# Mutating a minibinder against ribosomal protein bS6

The target is small ribosomal subunit protein bS6 from Actinomycetota.

Target sequence: MRPYEIMIILDASLEEESVRALVDRATELIRSGGGNPGSVNRWGRRRFAYELDHRWEGEYVLLEATAQPETMADLHRMLSLADEVLRHKVLRLPEDSGATAAHRSDGVGDRGEPIHERS

Starting binder sequence: PSEEERRLRREIKRLIEEIGFVTPMMEMNSNRLREGKISPREARIKLGTAGKELMRLIRALAEKLAQL

Predicted structure:
Amino acid sequence: MRPYEIMIILDASLEEESVRALVDRATELIRSGGGNPGSVNRWGRRRFAYELDHRWEGEYVLLEATAQPETMADLHRMLSLADEVLRHKVLRLPEDSGATAAHRSDGVGDRGEPIHERS
Amino acid sequence: PSEEERRLRREIKRLIEEIGFVTPMMEMNSNRLREGKISPREARIKLGTAGKELMRLIRALAEKLAQL
């Protein structure tokens, strides 16, 4: 299991309930894969430096998690298919990110960062 | 423009967009450090990781720009 940070950029027009539902889907997906979702930090609406999908702002959510690579691939797929998600970016953190002294599992620690594709 | 140039321009656009996503991650973690929500050690790891990704993206962008 490896620690990750996931930036999720959502449609700024979403209602609060829709934002919560997306976050809950993401954290439940992580749990169902045997991972542990961490903190969820909402920054709120922020303007883009560049137009995305005819929009100039989005709702920014930073999610922490420890998970297996296959769980993160599932998360990537879910976020890529969700219409309310404009973009997402995943960073794999070093094993000692302060979350835990988690044991390196077989093969996970030497893989490159996950490939993620937005839109 | 040639097909190769069109491909380069799309790749450049994609890299610029990715840079624009990494900087908010750094800003959010800088704020979390200031608010005491993460330790200085956690912030160093998170900001360092994002910084490495940013350097990778900037280097890739420079390489694509050199091909125009």

All structures and mutational effects described here come from computation, and none was measured in an experiment.

## 1. Gly20His

The first variant carries Gly20His in helix 1 of the binder, and its predicted affinity is about the same as that of the starting sequence. Glycine makes no steady contact, whereas histidine reaches target Tyr50. Meanwhile, binder Pro24 loses its packing on target Trp43, which may offset the new contact. The starting design remains the parent sequence.

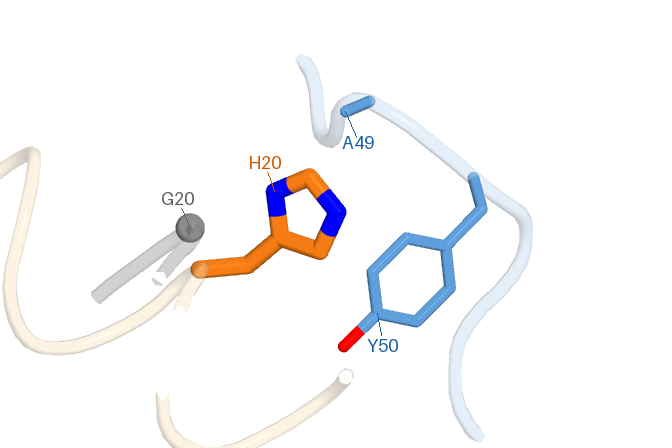
Gly20His near target Ala49 and Tyr50, with the old side chain in gray, the new one in orange and target residues in blue. Each close-up shows one of several predicted models, with close polar atoms joined by dashes; the text goes by what most predictions agree on, which may be fewer bonds.

## 2. Ser39Thr

Ser39Thr, in the loop between the binder's helices, leaves predicted affinity essentially unchanged. Neither serine nor threonine holds a contact with the target, so the added methyl group has little to act on. The mutation is not kept.

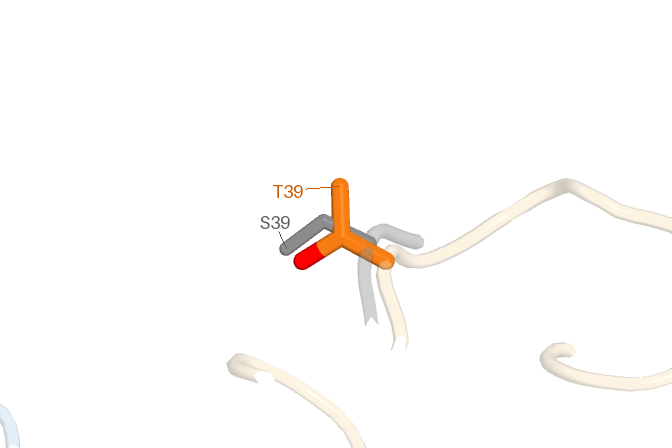
Ser39Thr, with no target residue close enough to be drawn.

## 3. Glu53Asn

With Glu53Asn in helix 2, predicted affinity decreases. Glutamate lies against target Lys89 and Leu91 and forms a salt bridge with the lysine. The shorter, neutral asparagine retains only the Leu91 contact, and binder Met25 also loses touch with target Leu62. The missing charge pair is a likely cause, and Glu53 stays.

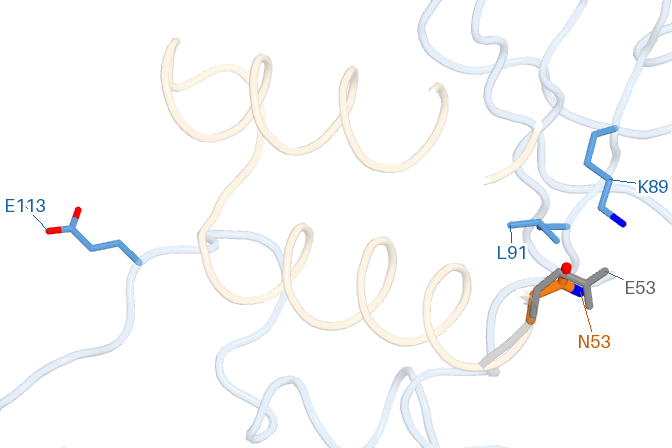
Glu53Asn beside target Lys89 and Leu91.

## 4. Gly20His and Pro24Ala

Combining Gly20His with Pro24Ala in helix 1 is expected to enhance affinity. His20 again meets target Tyr50 and now also hydrogen-bonds to target Tyr60. Ala24 keeps proline's contact with Tyr60 but gives up target Trp43.

Gly20His alone made no difference, so the gain appears to need Pro24Ala, either in its own right or in partnership with the histidine. Alanine restores a backbone hydrogen bond donor that proline lacks, which may regularize the helix and help position His20. This variant becomes the parent sequence.

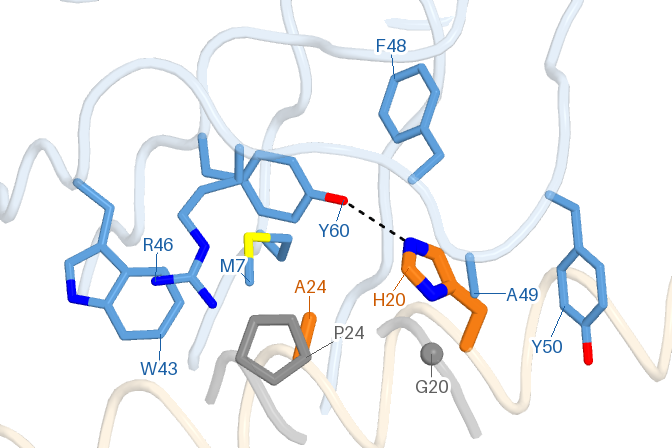
Gly20His and Pro24Ala with target Trp43, Tyr50 and Tyr60 among the surrounding residues.

## 5. Asn29Lys and Arg41Asn

Predicted affinity is much lower with Asn29Lys in helix 1 and Arg41Asn in helix 2. Lys29 replaces a hydrogen bond to target Glu5 with salt bridges to Glu5 and Glu64, and rests on target Leu62. However, binder Arg32 loses its bridges to both glutamates, and binder Lys46 loses its bridge to Glu5. The new lysine seems to compete for partners already in use.

Asn41 also forfeits arginine's hydrogen bond to the backbone of target Asp96. Either mutation could be responsible, and both are discarded.

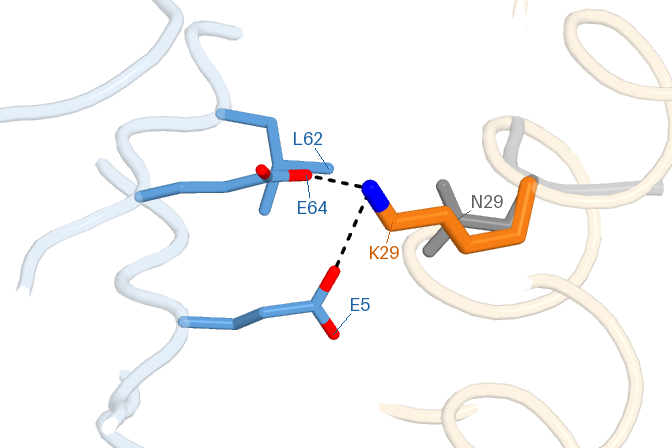
Asn29Lys near target Glu5, Leu62 and Glu64, with the old binder superimposed on the new pose.

## 6. Glu17Lys and Glu27Asp

The helix 1 pair Glu17Lys and Glu27Asp is expected to reduce affinity. Glu17 forms a salt bridge with target Arg87 and contacts target Leu52, while Lys17 only lies against target Trp56. Shortening Glu27 to aspartate removes a salt bridge with target Arg46 and most of the contact with target Trp43. The two effects cannot be separated, and the parent sequence is retained.

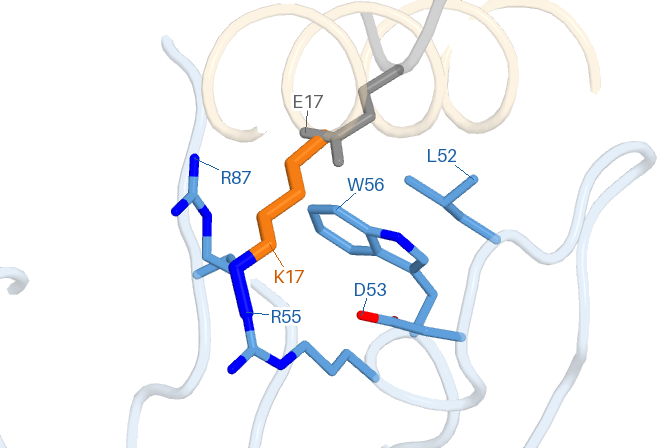
Glu17Lys among target Leu52, Arg55, Trp56 and Arg87.

## 7. Glu17Lys and Asn31Gly

When Glu17Lys is paired with Asn31Gly, also in helix 1, predicted affinity is lower than for the parent sequence. Lys17 packs against target Trp56 and Arg87, but puts a positive charge near target Arg55 and Arg87 in place of a salt bridge. Position 31 only grazes target Trp43 before and after, although glycine can weaken a helix.

Both variants containing Lys17 fall behind, suggesting that this basic patch prefers an acid, though neither isolates the mutation. The pair is dropped.

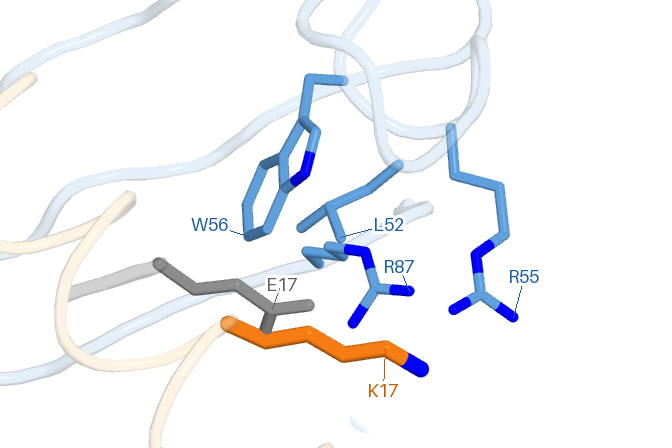
Glu17Lys with target Arg55, Trp56 and Arg87.

## 8. Glu27Gln

Glu27Gln in helix 1 is predicted to stabilize the complex. Glutamine has nearly the shape of glutamate and preserves the packing on target Trp43, but the salt bridge with target Arg46 disappears. Elsewhere, binder Phe21 gains contact with target Trp56.

The contacts do not fully explain the gain. Given the earlier aspartate variant, reaching Trp43 may matter more here than carrying a charge. Gln27 joins the parent sequence.

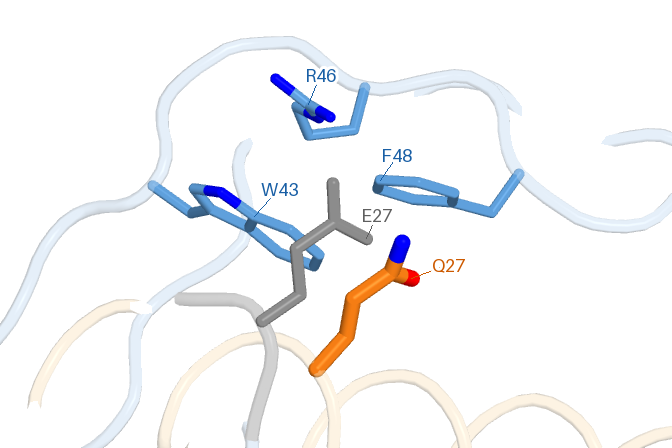
Glu27Gln beside target Trp43, Arg46 and Phe48.

## 9. Met25Trp

Met25Trp in helix 1 sharply decreases predicted affinity. Methionine sits on target strand residues Glu5, Met7, Leu62 and Leu91. Tryptophan keeps these contacts, hydrogen-bonds to Glu5 and extends to target Ile6, Lys89 and Val90, while binder Phe21 changes partners.

A longer list of neighbors does not guarantee a better fit. The rigid indole probably crowds a site that flexible methionine fills comfortably, and Met25 is retained.

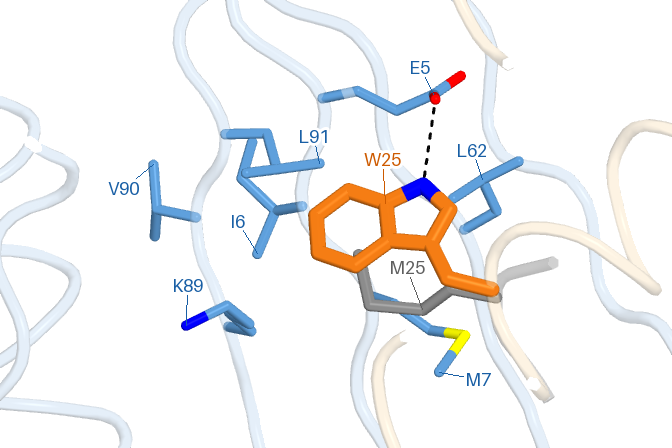
Met25Trp against target Glu5, Met7, Leu62, Lys89 and Leu91.

## 10. Lys46Leu

For Lys46Leu in helix 2, predicted affinity is lower. Lysine forms salt bridges with target Glu5 and Glu64, which leucine exchanges for a hydrophobic contact with target Leu93. Binder Arg32 also loses its bridge to Glu5. The nonpolar contact apparently cannot compensate for the disrupted charge network, so Lys46 stays.

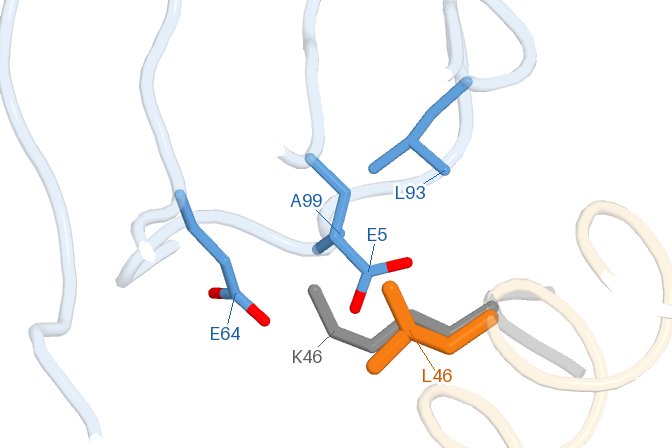
Lys46Leu near target Glu5, Glu64 and Leu93.

## 11. Gln27Pro and Met28Ile

Together, Gln27Pro and Met28Ile in helix 1 are predicted to destabilize the complex considerably. Pro27 scarcely reaches target Trp43. Ile28 keeps target Trp43 and Leu62 but loses methionine's contacts with Met7 and Asn41. The binder shifts, separating its Ala24 from target Tyr60 and its Met25 from target Glu5.

Proline can kink a helix, and branched isoleucine has less reach than methionine, so both may contribute. Neither is carried forward.

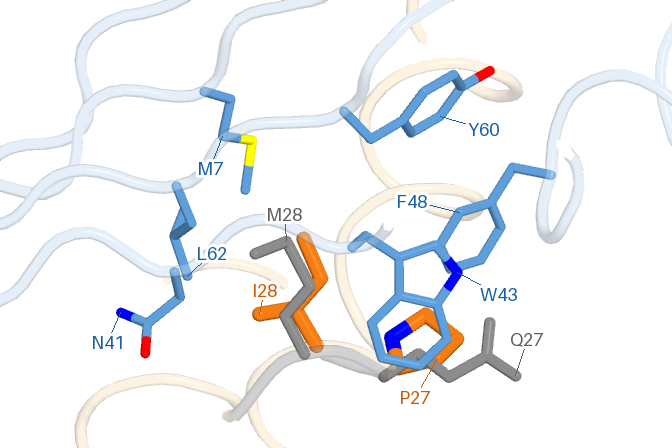
Gln27Pro and Met28Ile near target Met7, Asn41, Trp43 and Leu62.

## 12. Lys52Arg

Lys52Arg in helix 2 has no appreciable effect on predicted affinity. Lysine has no lasting target contact, and arginine merely brushes target Pro94. This fits a peripheral position where the charge is conserved. The parent sequence is unchanged.

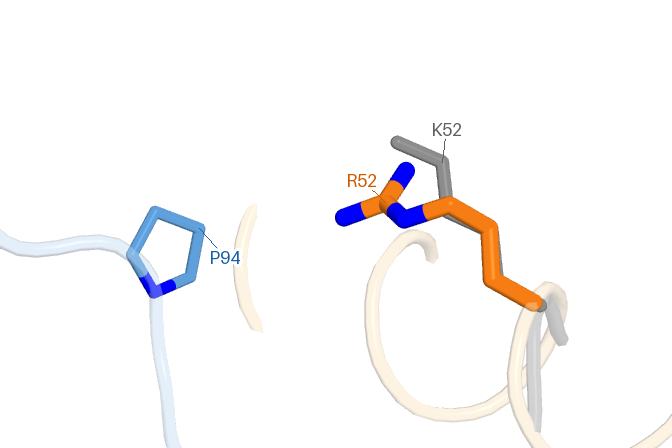
Lys52Arg near target Pro94.

## 13. Arg44Glu and Lys52Arg

With Arg44Glu and Lys52Arg, both in helix 2, predicted affinity again matches that of the parent sequence closely. Neither position engages the target steadily, before or after mutation. The pose shifts and binder Ile45 leaves target Ser97, with no evident cost. Even a charge reversal seems tolerated away from the interface, but the variant is not adopted.

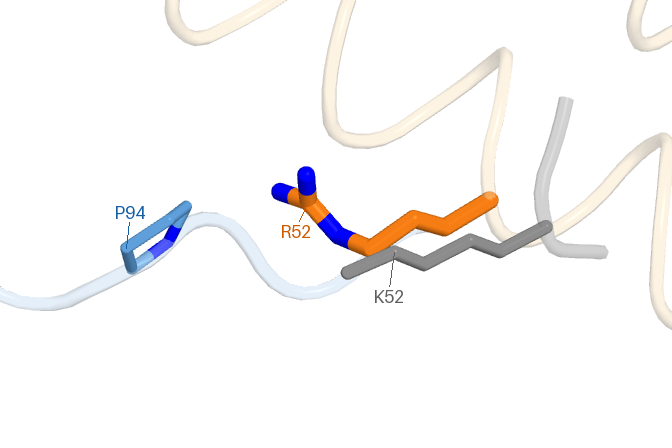
Lys52Arg in the double mutant, with target Pro94.

## 14. Met28Tyr

Predicted affinity stays roughly level with Met28Tyr in helix 1. Tyrosine keeps the packing on target Asn41, Trp43 and Leu62 and adds a hydrogen bond to Asn41, but loses target Met7. As the pose adjusts, binder Glu17 and Phe21 find new contacts, while binder Ala24 and Met25 part from target Tyr60 and Leu62, respectively. Gains and losses plausibly cancel, and Met28 remains.

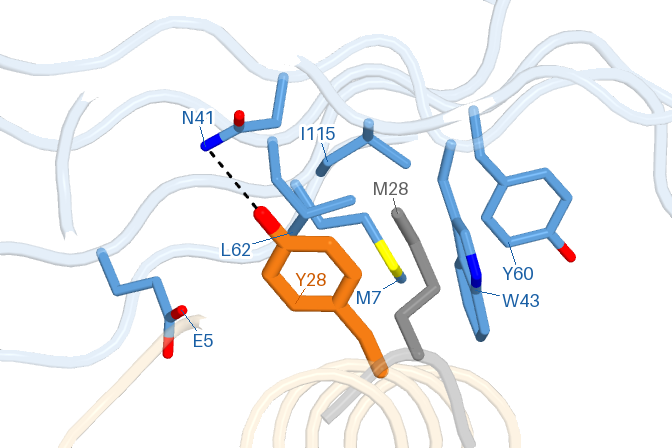
Met28Tyr among target Met7, Asn41, Trp43 and Leu62.

## 15. Phe21Met and Lys52Arg

With Phe21Met in helix 1 and Lys52Arg in helix 2, predicted affinity increases. Met21 preserves phenylalanine's contacts with target Ile9, Arg87 and Lys89, and exchanges target Trp56 for His88. Arg52 makes no steady contact.

Because Lys52Arg alone was neutral in the same parent sequence, Phe21Met is the likely source of the gain. A flexible chain may follow this surface more closely than a flat ring. Both mutations enter the parent sequence.

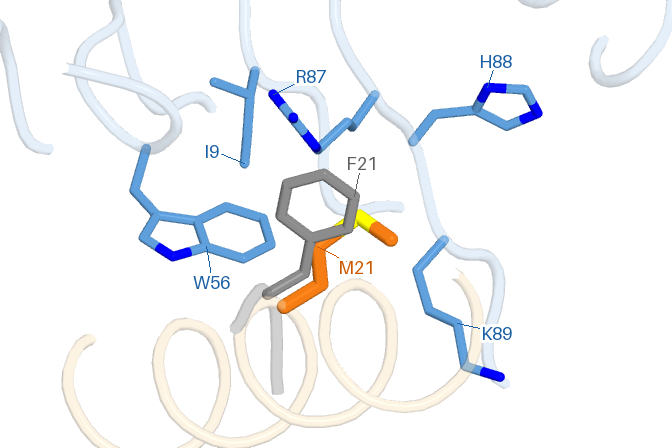
Phe21Met with target Ile9, Trp56, Arg87, His88 and Lys89.

## 16. Ile38Pro and Lys46Ser

Ile38Pro in the loop and Lys46Ser in helix 2 are expected to reduce affinity greatly. Position 38 stays clear of the target, although proline could reshape the loop. Ser46 offers a hydrogen bond to target Glu5 in place of salt bridges to Glu5 and Glu64, and binder Arg32 loses its hydrogen bonds to target Ser39 and Asn41.

The result agrees with Lys46Leu in favoring a positive charge here, but the proline may share responsibility. The pair is discarded.

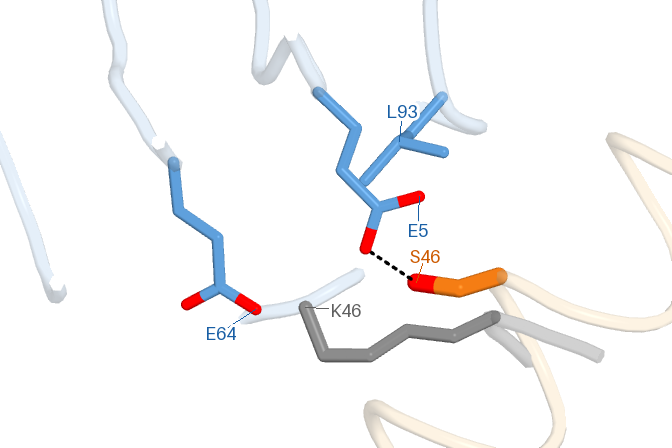
Lys46Ser near target Glu5, Glu64 and Leu93.

## 17. Met21Ala and Glu53Arg

Predicted affinity decreases with Met21Ala in helix 1 and Glu53Arg in helix 2. Alanine is too short to maintain methionine's packing on target Ile9 and Arg87 through Lys89. Arg53 still lies against target Lys89 and Leu91, but turns a salt bridge with the lysine into a meeting of like charges. Lost packing and repulsion could each contribute, and neither mutation is kept.

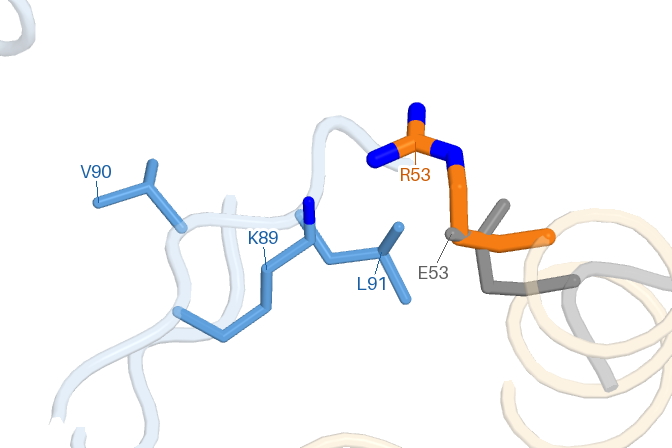
Glu53Arg beside target Lys89, Val90 and Leu91.

## 18. Ala24Trp and Ala50Met

The variant with Ala24Trp in helix 1 and Ala50Met in helix 2 has a far lower predicted affinity. Trp24 extends beyond target Tyr60 to Met7, Trp43 and Arg46, and Met50 packs against target Leu91, which alanine hardly reached. However, binder Met28 and Arg32 lose interactions with target Asn41, and Arg32 loses its salt bridge to target Glu5.

Added bulk at either site may prevent the rest of the interface from seating. The parent sequence is retained.

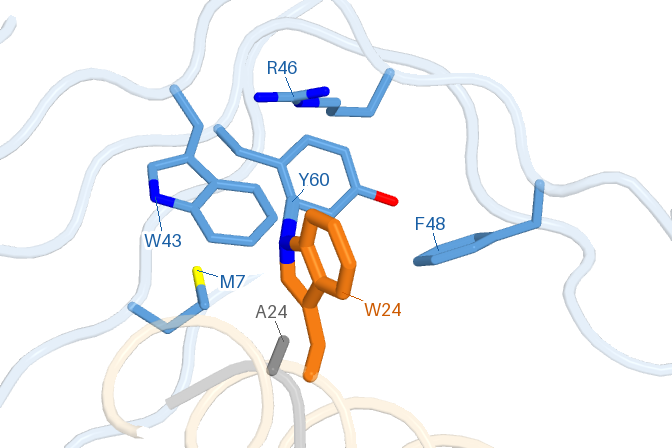
Ala24Trp among target Met7, Trp43, Arg46, Phe48 and Tyr60.

## The resulting design

The best design is variant 15, which carries Gly20His, Phe21Met, Pro24Ala, Glu27Gln and Lys52Arg. Its predicted affinity is much higher than that of the starting sequence, and its interface is modelled with confidence.

Final binder sequence: PSEEERRLRREIKRLIEEIHMVTAMMQMNSNRLREGKISPREARIKLGTAGRELMRLIRALAEKLAQL

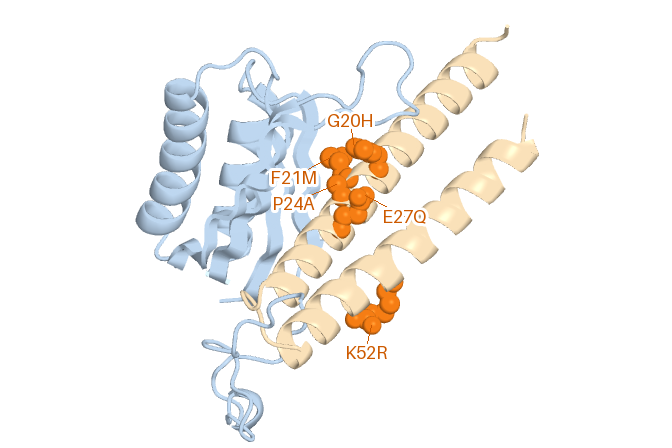
The final complex, with the target in pale blue, the binder in pale orange and side chains that differ from the start as orange spheres.

## What the target favors

The predictions favor flexible, nonpolar side chains along helix 1. Binder Met21, Met25 and Met28 cover the target's strands around Met7, Ile9, Trp43, Leu62 and Leu91, with tyrosine tolerated at position 28. Beside them, a small Ala24 suits a His20 that hydrogen-bonds to target Tyr60, and neutral Gln27 is preferred over glutamate against target Trp43.

Complementary charges flank this core. Binder Arg32 and Lys46 pair with target Glu5 and Glu64, supported by binder Asn29. Binder Glu17 pairs with target Arg87, and binder Glu18 and Glu53 with target Lys89. Binder positions 39, 44 and 52 appear indifferent to the substitutions tried.

The predictions argue against tryptophan at binder position 25 and against giving up the salt bridges at 46 or 53. On the weaker evidence of double mutants, they also disfavor lysine at 17 or 29, alanine at 21, added bulk at 24 and 50, and proline at 27 or 38. Throughout, a new contact is best judged together with the existing ones it displaces.